Walking an antibody Fv across the surface of a YlxR-domain protein

The target is a YlxR domain-containing protein from Campylobacterota, and the chain shown may be only one domain of it: MAKIINKPTRMCVVCRERSNQLSLLRLQCREGVLESHCGVGRSFYLCFNCIEHKKTPGLLARQCKSNALEMLKNRLKEIVVNDG
The starting binder was an antibody Fv, a heavy-chain and a light-chain variable domain: VH: QVQLLESGGKLVKPGGSLRLSCAASGFTISDYGMIWIRQAPGKGLEWISYIAAGIGAAIYADSLMGRFTISRDNAKNSLYLQMNSLRTEDTAVYYCARKDIELDDNPRPKVSIAHWGQGTLVTVSS VL: DIVMTQSPLSLPVTPGEPASISCRSSQSVEGSRGTRFLEWYLQKPGQSPQLLIYLGSERASGVPDRFSGSGSGTDFTLKISRVEAEDAGVYYCMQILQAPLTFGGGTKVEIK

Folding the sequences together gives this model.
């Protein structure tokens, strides 16, 4: 029997495709630092295919109100390893 | 042009370790997401691991239980799969593949996996 | 995980006749902008898989126009308008919307 999955849809901030929230990386920014969403606060979403997208670092910088691009990229790498 | 060549597959005993290599030519390996996929004899295809372009974030299939590590060496333009604590169920042909992503004028991803290597056979047996 | 289910498992075909292969996903692999994260592969005997169709319906480079992909959401179809002897092998669908990447179980096309 196929698994029945709740179907809230969310939008990837990079490609703007909407898909099931469970298929997306759920993120937040706290004091300029990118984090995995911790259950409180405003979240945004990134799909699997946009992890490596050339526009992703700039969009993370905008979301986190930070221009520390290398730190944002390193945080994303850590989040993907832990959450993936 | 674009080519991927796997090597390192051989017969190993259960509990052993083995490192597979995938030599890339015709492109710079760090510019693309790279993938390992395996196929047990007479069975279907199973995704194993992915390493993202650029920063190299790595993702693994849960069934590996932390036994495999994907990595790349940009100087050698090569992808690796370190396999530890090998089991008989790891017996398979192992393929490397390149994930292609292109953008049009709107940021819609055009994604495909069009380039595969020929595979290398790993046999885990007593 | 997105489960990919193919049918039929085996498809004997007379040369020159059409063939149709179904792939269903346990959840939609189509984005709201119409992007279909669904691919089709052919694995000929003794060879690695080769990409036939990406984005649900786009033919990969060098793939003859007798191959076509269609469908949306959770239901996708690969059609071969006139099967040739060289089309024998195992066909796989695969979703690339999310990790883990998942494949259908395969459809073995045999030429009678």
């Amino acid at each position: 029997m196929a698994k029945i999955i709740n179907k809230p849809t969310r939008m990837c901030v990079v490609c703007r495709e909407r898909s099931n929230q469970l298929s997306l990386l759920r993120l937040q920014c706290r004091e300029g630092v990118l984090e995995s969403h911790c259950g409180v606060g405003r979240s945004f979403y990134l799909c699997f295919n946009c992890i490596e997208h050339k526009k992703t670092p700039g969009l993370l910088a905008r979301q986190c109100k930070s221009n520390a691009l290398e730190m944002l990229k390193n945080r994303l790498k850590e989040i993907v390893v832990n959450d993936g | 042009q674009v080519q991927l060549l796997e090597s390192g597959g051989k017969l190993v005993k259960p509990g052993g370790s083995l490192r597979l290599s995938c030599a890339a030519s015709g492109f710079t390996i760090s510019d693309y997401g790279m993938i390992w996929i395996r196929q047990a004899p007479g069975k279907g295809l199973e995704w194993i691991s992915y390493i993202a372009a650029g920063i190299g974030a790595a993702i693994y299939a849960d069934s590996l239980m932390g036994r495999f590590t994907i990595s790349r060496d940009n100087a050698k333009n090569s992808l690796y799969l370190q396999m530890n604590s090998l089991r008989t169920e790891d017996t398979a042909v192992y393929y490397c593949a390149r994930k292609d992503i292109e953008l049009d004028d709107n940021p819609r991803p055009k994604v495909s996996i069009a380039h595969w290597g020929q595979g290398t056979l790993v046999t885990v047996s007593s | 995980d997105i489960v990919m289910t193919q049918s039929p498992l085996s498809l004997p075909v007379t040369p020159g006749e059409p063939a149709s292969i179904s792939c269903r996903s346990s959840q939609s692999v189509e984005g709201s902008r119409g992007t279909r994260f669904l691919e089709w592969y052919l694995q000929k005997p003794g060879q690695s898989p080769q990409l036939l169709i990406y984005l649900g319906s786009e033919r990969a480079s060098g793939v003859p126009d007798r191959f076509s992909g269609s469908g949306s959401g959770t239901d996708f179809t690969l059609k071969i308008s006139r099967v040739e002897a060289e089309d024998a092998g195992v066909y796989y669908c695969m979703q690339i919307l999310q990790a883990p990447l998942t494949f259908g179980g395969g459809t073995k096309v045999e030429i009678k």

Residues are numbered sequentially along each chain, not by an antibody scheme. Every structure and every verdict on binding here was computed, from how well a structure prediction model rated the interface, and none was measured. Whether any of these designs really binds is unknown.

The site combined a greasy patch with charged surroundings. One target helix offered F48, N49, C50, I51 and E52; another offered K73, L76, K77, V80 and V81. Beside them ran a strand containing R16, E17 and R18. In the starting model, heavy-chain Y50 lay against F48 and hydrogen-bonded to E52, while heavy-chain K99 formed a salt bridge with E52. Heavy-chain I55, A57 and I59 covered the second helix. Light-chain S32, R33 and T35 hydrogen-bonded along the strand, and light-chain I96, A99 and L101 met the helix at F48 and N49. Each trial below changed the incumbent, the best design so far.

Trial 1 was light-chain L97F. The predicted binding call was unchanged relative to the incumbent, which stayed in place. L97 had made only light contact with target S19, S23, F48 and N49; F97 settled against S19. Light-chain S32 lost its backbone pairing with R18. The larger ring presumably found room here without adding much.

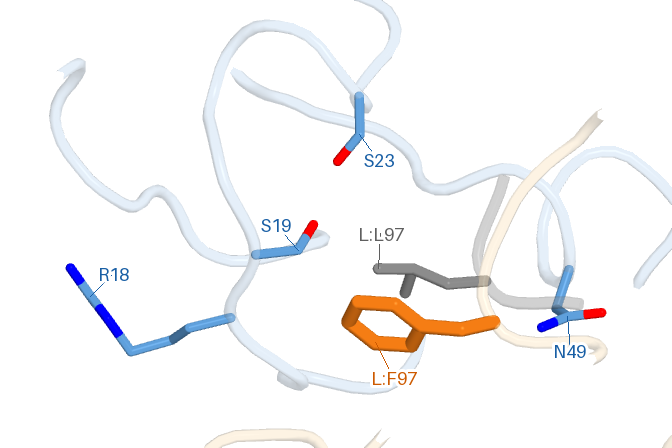
Light-chain L97F near target R18, S19, S23 and N49, with the old side chain gray, the new one orange and the target's residues blue. These views use one predicted model apiece and draw its polar contacts as dashes; only those that persist from model to model count as bonds in the text.

Trial 2 combined heavy-chain P107I, light-chain T35I and light-chain A99L. In terms of binding the target, the trio was predicted to make the binder inferior to the incumbent, which was kept. P107 had grazed V14 and C15, T35 had hydrogen-bonded to E17, and A99 had rested on F48. The model could not place the changed binder reliably, so no new contacts can be read. Isoleucine cannot replace threonine's side-chain hydrogen bond, a likely cost, but the trial does not separate the three changes.

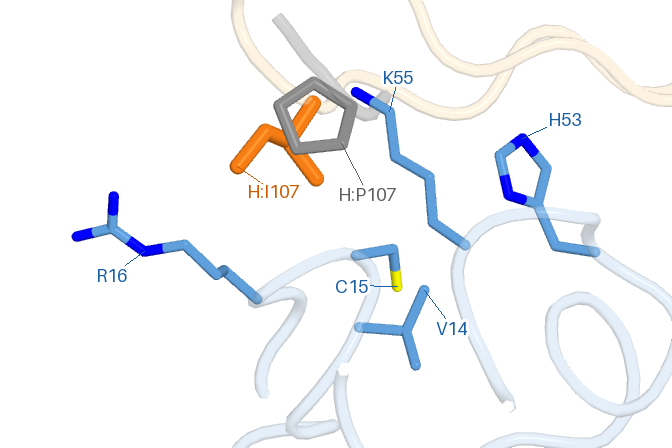
Heavy-chain P107I near target V14, C15, R16, H53 and K55.

Trial 3 combined heavy-chain A52G, A53P and A57L. The expected consequence was weakened binding, and the incumbent stayed. A52 had touched I51 and E52 lightly, A53 had sat against E52, and A57 had covered K77 and V80. Again the model offered no trustworthy placement. Glycine and proline both alter backbone freedom, which may have disturbed this loop, though blame cannot be divided.

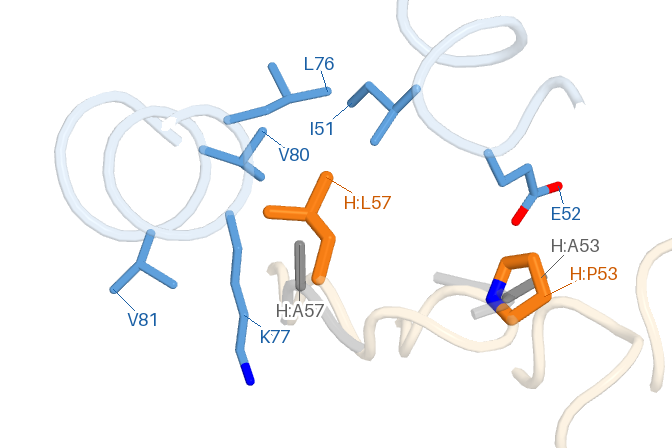
Heavy-chain A57L and A53P, laid onto the earlier design's pose, near target I51, E52, L76, K77, V80 and V81.

Trial 4 was light-chain G31S. The binder with this change was predicted to match the incumbent, which was retained. G31 had only brushed E17 and R18, whereas S31 hydrogen-bonded to E17 and lay against it. In exchange, the backbone hydrogen bonds from light-chain S32 and R33 to E17 disappeared. The new polar contact probably just offset those losses.

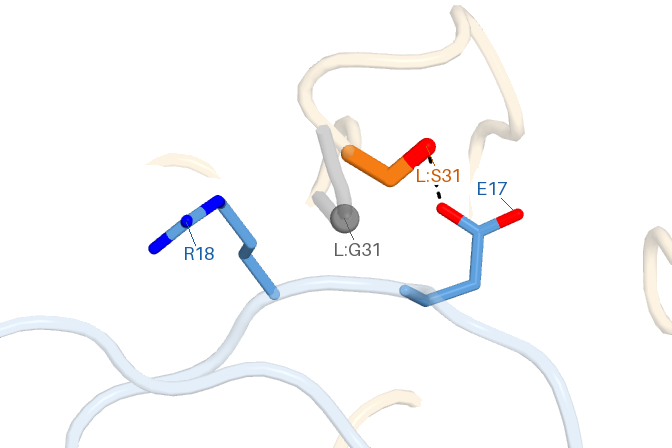
Light-chain G31S near target E17 and R18.

Trial 5 combined light-chain I96L, A99S and L101F. After these changes, the binder was predicted to hold on to the target more loosely than the incumbent, which remained. I96 had given a backbone hydrogen bond to N49, while A99 and L101 had rested against F48. No dependable placement came back. Swapping alanine for polar serine beside F48 may have hurt, but the three changes cannot be told apart.

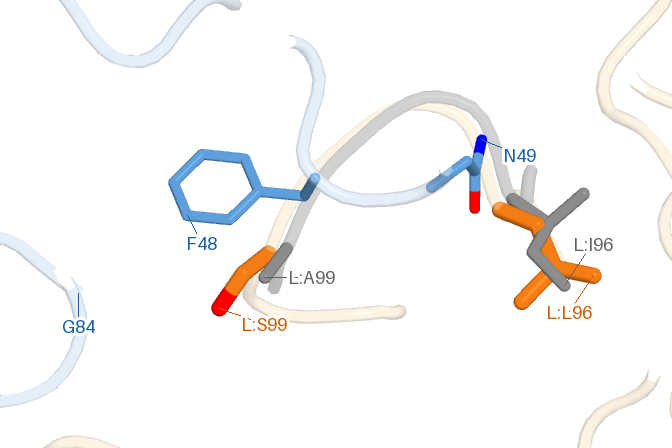
Light-chain I96L and A99S near target F48, N49 and G84.

Trial 6 was heavy-chain G33K. The predicted binding call was weakened relative to the incumbent, so the change was dropped. G33 had sat lightly by E52, and a lysine might seem a natural partner for that acid. Yet the model could not settle the complex. Probably the long side chain was too bulky where glycine had been, and heavy-chain K99 already paired with E52.

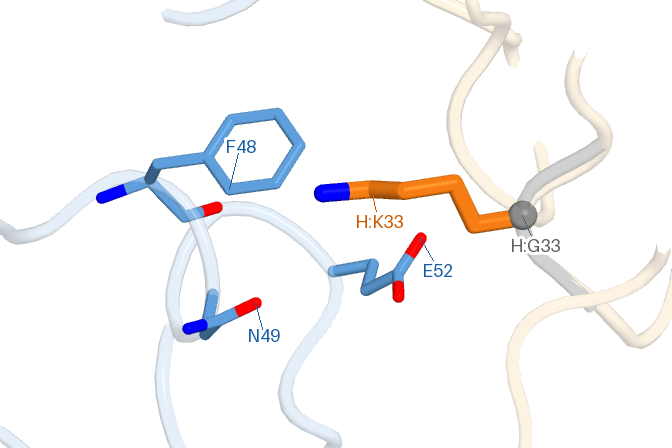
Heavy-chain G33K, laid onto the earlier design's pose, near target F48, N49 and E52.

Trial 7 was heavy-chain P109R. In terms of binding the target, it was predicted to make the binder inferior to the incumbent, which stayed. P109 had rested against C15; with R109 no reliable placement emerged. The target is rich in lysine and arginine around here, so another positive charge was presumably unwelcome.

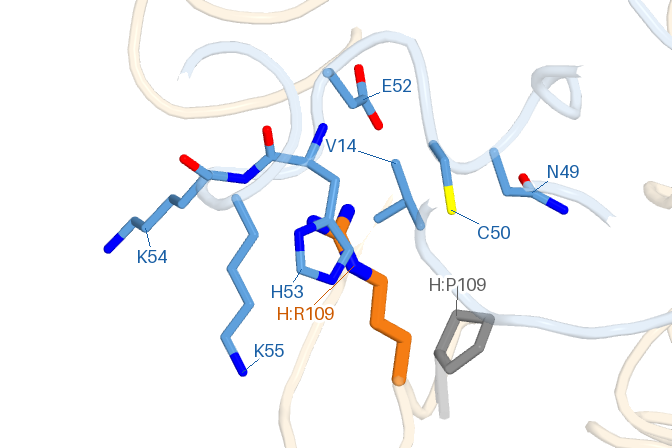
Heavy-chain P109R, laid onto the earlier design's pose, near target V14, N49, C50, E52, H53, K54 and K55.

Trial 8 combined heavy-chain A52S, I59T and P107V. The modelled consequence was weakened binding, and the incumbent held. A52 had touched I51 and E52, I59 had lain against F48 and V80, and P107 had skimmed V14 and C15. The new contacts could not be resolved. Threonine is smaller and more polar than isoleucine, so it likely suited the greasy F48 and V80 less well, but its share of the loss is unknown.

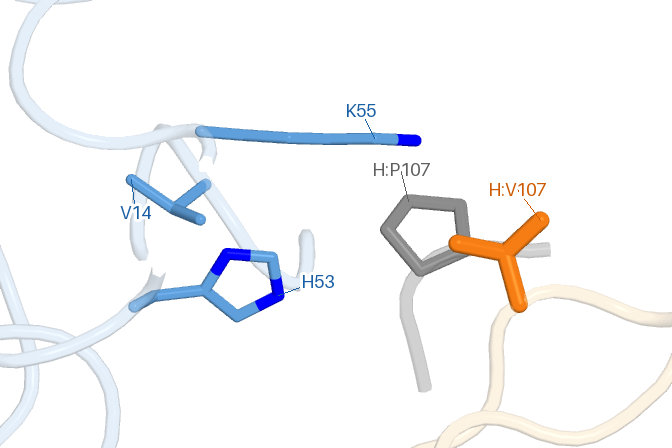
Heavy-chain P107V, laid onto the earlier design's pose, near target V14, H53 and K55.

Trial 9 combined heavy-chain V111S, light-chain I96N and light-chain L97F. The binder with all three was predicted to underperform the incumbent, which was kept. V111 had met N49 lightly, I96 had supplied its backbone hydrogen bond to N49, and L97 had made its loose contacts. No firm placement followed. Since L97F alone had been roughly neutral, suspicion falls on the two hydrophobic-to-polar swaps, alone or together.

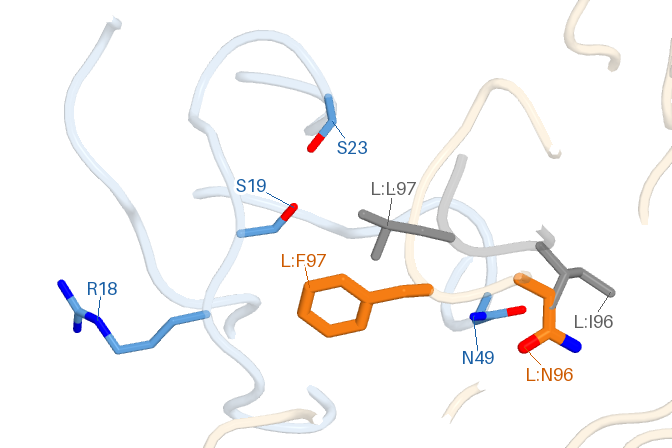
Light-chain L97F and I96N near target R18, S19, S23 and N49.

Trial 10 was light-chain Q98Y. After this change, the binder was predicted to hold on to the target more tightly than the incumbent, and it became the new incumbent. Q98 and Y98 both lay against S23. Around it, light-chain T35 gained a backbone hydrogen bond to E17, F37 reached E17 and L97 reached S23, while heavy-chain K99 no longer lay along E52. The broad aromatic ring probably helped to steady the light-chain side.

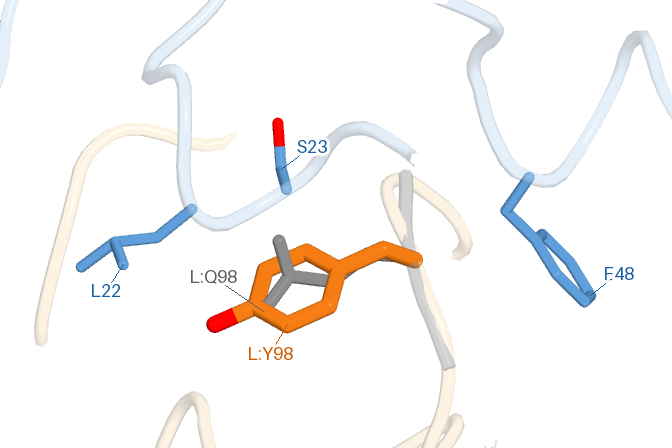
Light-chain Q98Y near target L22, S23 and F48.

Trial 11 was heavy-chain A53N. The predicted binding call was weakened relative to the incumbent, so A53 was kept. The alanine had rested against E52; with N53 the model lost a dependable placement. The larger, polar side chain presumably fitted this close spot poorly.

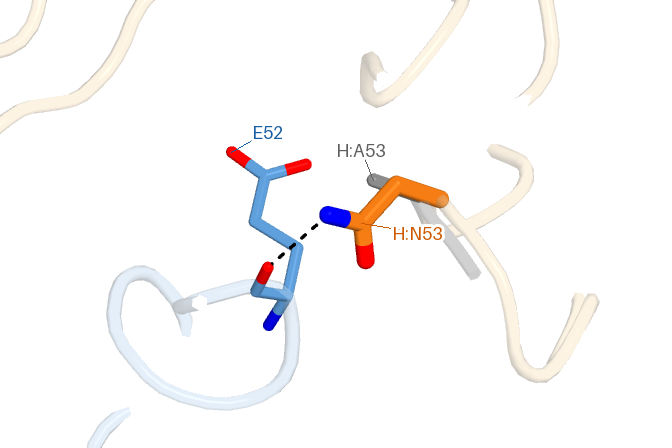
Heavy-chain A53N near target E52.

Trial 12 was heavy-chain A57L. In terms of binding the target, it was predicted to make the binder far inferior to the incumbent, which stayed. A57 had lain against K77 and V80, and no confident arrangement survived the change. Leucine is greasy enough for V80, so its size is the likelier problem.

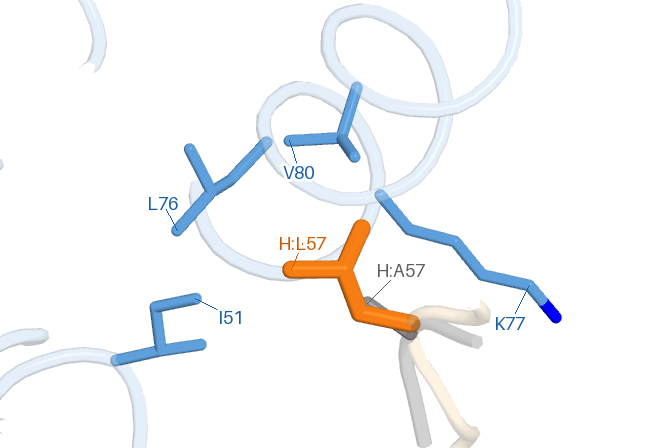
Heavy-chain A57L near target I51, L76, K77 and V80.

Trial 13 was heavy-chain I101L. The predicted consequence was greatly strengthened binding, and the design became the incumbent. I101 had touched N49, C50, E52 and H53, while L101 kept only N49 and H53. The contacts therefore do not explain the gain; leucine's different shape may simply have fitted better.

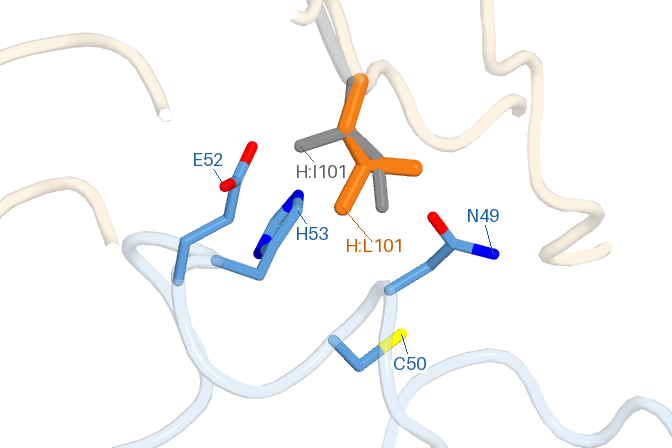
Heavy-chain I101L near target N49, C50, E52 and H53.

Trial 14 was light-chain L97H. The binder with this change was predicted to underperform the incumbent by a wide margin, and L97 was kept. L97 had rested against S23; H97 only grazed S19, F48 and N49. Light-chain S32 gained hydrogen bonds to E17 and R18, but heavy-chain K99 came away from F48 and N49, and V111 from N49. A more polar ring probably served this spot less well than leucine.

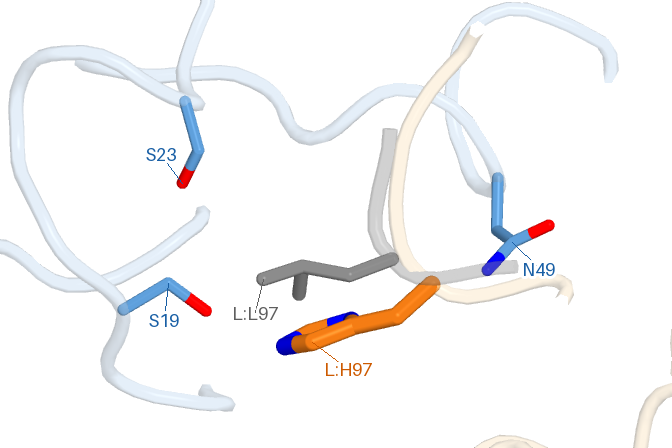
Light-chain L97H near target S19, S23 and N49.

Trial 15 combined heavy-chain A52Y, L101F and P107G. After these changes, the binder was predicted to hold on more tightly than the incumbent, and it took over that role. A52 had met only E52, whereas Y52 spread over F48, I51, E52 and V80. L101 had touched N49 and H53; F101 added C50. P107 had lain against C15 and R16, and G107 merely skimmed C15. Heavy-chain A53 gained a backbone hydrogen bond to E52, and light-chain S32 gained bonds to E17 and R18. Heavy-chain I59 left F48 and V80, and K99 left F48. The added aromatic surface probably helped, but the trial cannot credit any one change.

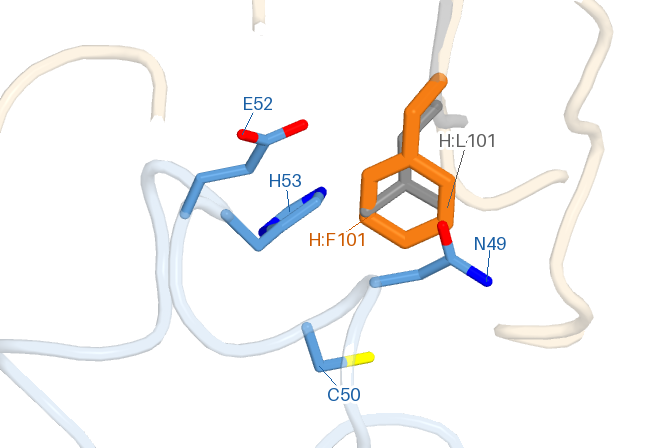
Heavy-chain L101F near target N49, C50, E52 and H53.

Trial 16 was heavy-chain F101H. The predicted binding call was weakened relative to the incumbent, so F101 stayed. H101 kept contact with N49, C50 and H53 and even added a side-chain hydrogen bond to the backbone of N49. Heavy-chain K99 regained F48, and V111 regained N49. The contacts alone would not suggest a loss; perhaps burying a more polar ring cost more than the new bond returned.

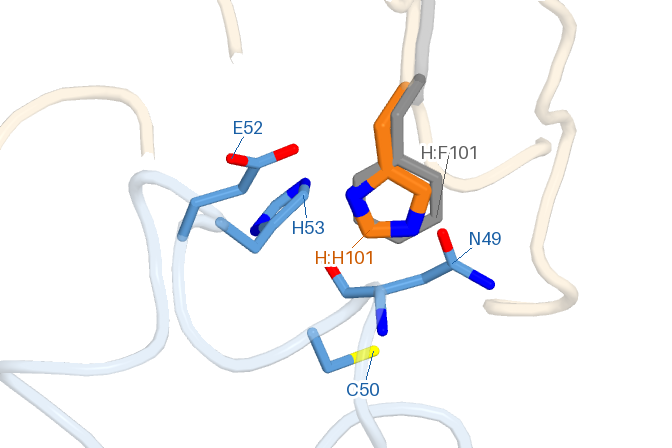
Heavy-chain F101H near target N49, C50, E52 and H53.

Trial 17 combined light-chain F37Y, I96M and L101F. In terms of binding the target, the set was predicted to make the binder inferior to the incumbent, which was retained. F37 had only brushed N49, and Y37 hydrogen-bonded to E17. I96 had given its backbone hydrogen bond to N49, but M96 kept no steady contact. Both L101 and F101 lay against F48. Light-chain S32 lost its backbone bond to E17, A99 left F48, and heavy-chain I59 returned to F48. Losing the anchor at N49 may have outweighed the gain at E17, though the changes came together.

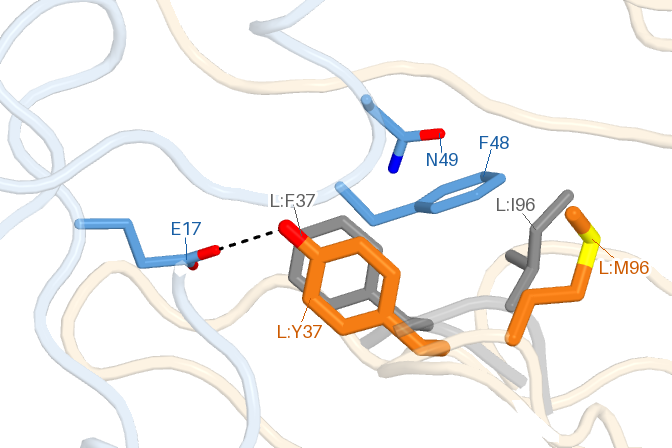
Light-chain F37Y and I96M near target E17, F48 and N49.

Trial 18 was heavy-chain A57Q. The expected consequence was severely weakened binding, and A57 was kept. Q57 still lay against K77 and V80 and also reached V81; heavy-chain I59 regained F48, while I55 lost L76. More contact did not mean a better prediction. As with leucine, the longer side chain was probably too large here.

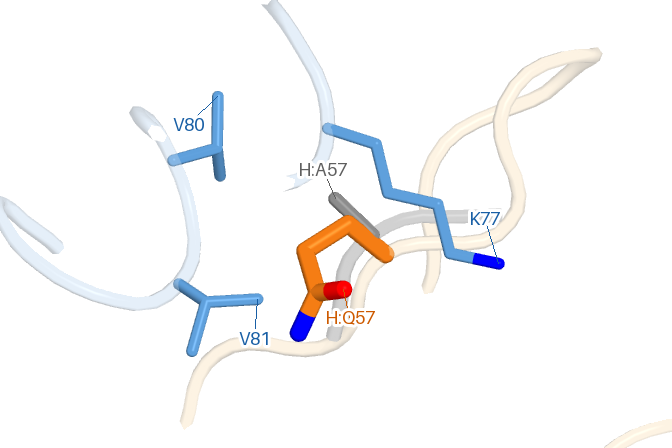
Heavy-chain A57Q near target K77, V80 and V81.

The best design overall was the incumbent set in trial 15, carrying heavy-chain A52Y, I101F and P107G with light-chain Q98Y. It was predicted to bind far better than the starting binder: VH: QVQLLESGGKLVKPGGSLRLSCAASGFTISDYGMIWIRQAPGKGLEWISYIYAGIGAAIYADSLMGRFTISRDNAKNSLYLQMNSLRTEDTAVYYCARKDFELDDNGRPKVSIAHWGQGTLVTVSS VL: DIVMTQSPLSLPVTPGEPASISCRSSQSVEGSRGTRFLEWYLQKPGQSPQLLIYLGSERASGVPDRFSGSGSGTDFTLKISRVEAEDAGVYYCMQILYAPLTFGGGTKVEIK

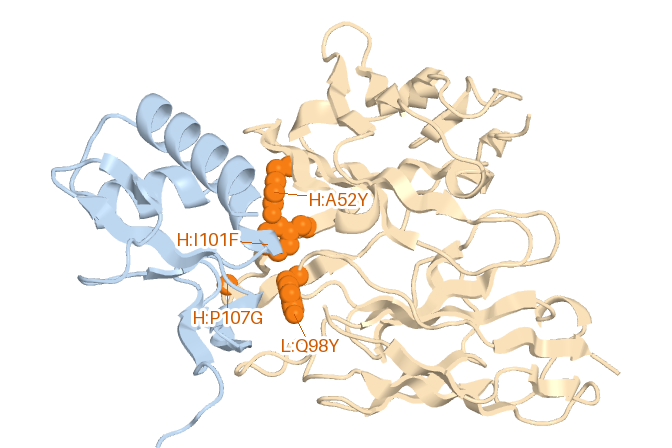
The whole final complex, with the target pale blue, the binder pale orange and the side chains that differ from the start shown as orange spheres.

What does this target want from a binder? The predictions favor a hydrophobic side chain at heavy-chain 101, facing N49, C50 and H53: leucine beat isoleucine, phenylalanine arrived in a winning combination, and histidine fell short. They favor small alanine at heavy-chain 57, where leucine and glutamine each failed badly, and at heavy-chain 53, where asparagine lost. Tyrosine at heavy-chain 52 looks promising across F48, I51, E52 and V80, but it was never tested alone. Heavy-chain Y50 and K99 serve E52 and were never changed, so their importance is inferred from contacts only.

On the light chain, tyrosine is favored at 98, beside S23. Position 97 accepted phenylalanine as readily as leucine, but not histidine. Isoleucine at 96 and alanine at 99 are sensible to keep, since every combination that replaced either one lost, although neither was isolated. S32, R33 and T35 are worth preserving for their hydrogen bonds along the E17 strand. The things to avoid are lysine at heavy-chain 33, arginine at heavy-chain 109, and the assumption that an extra contact or hydrogen bond must improve the predicted binding.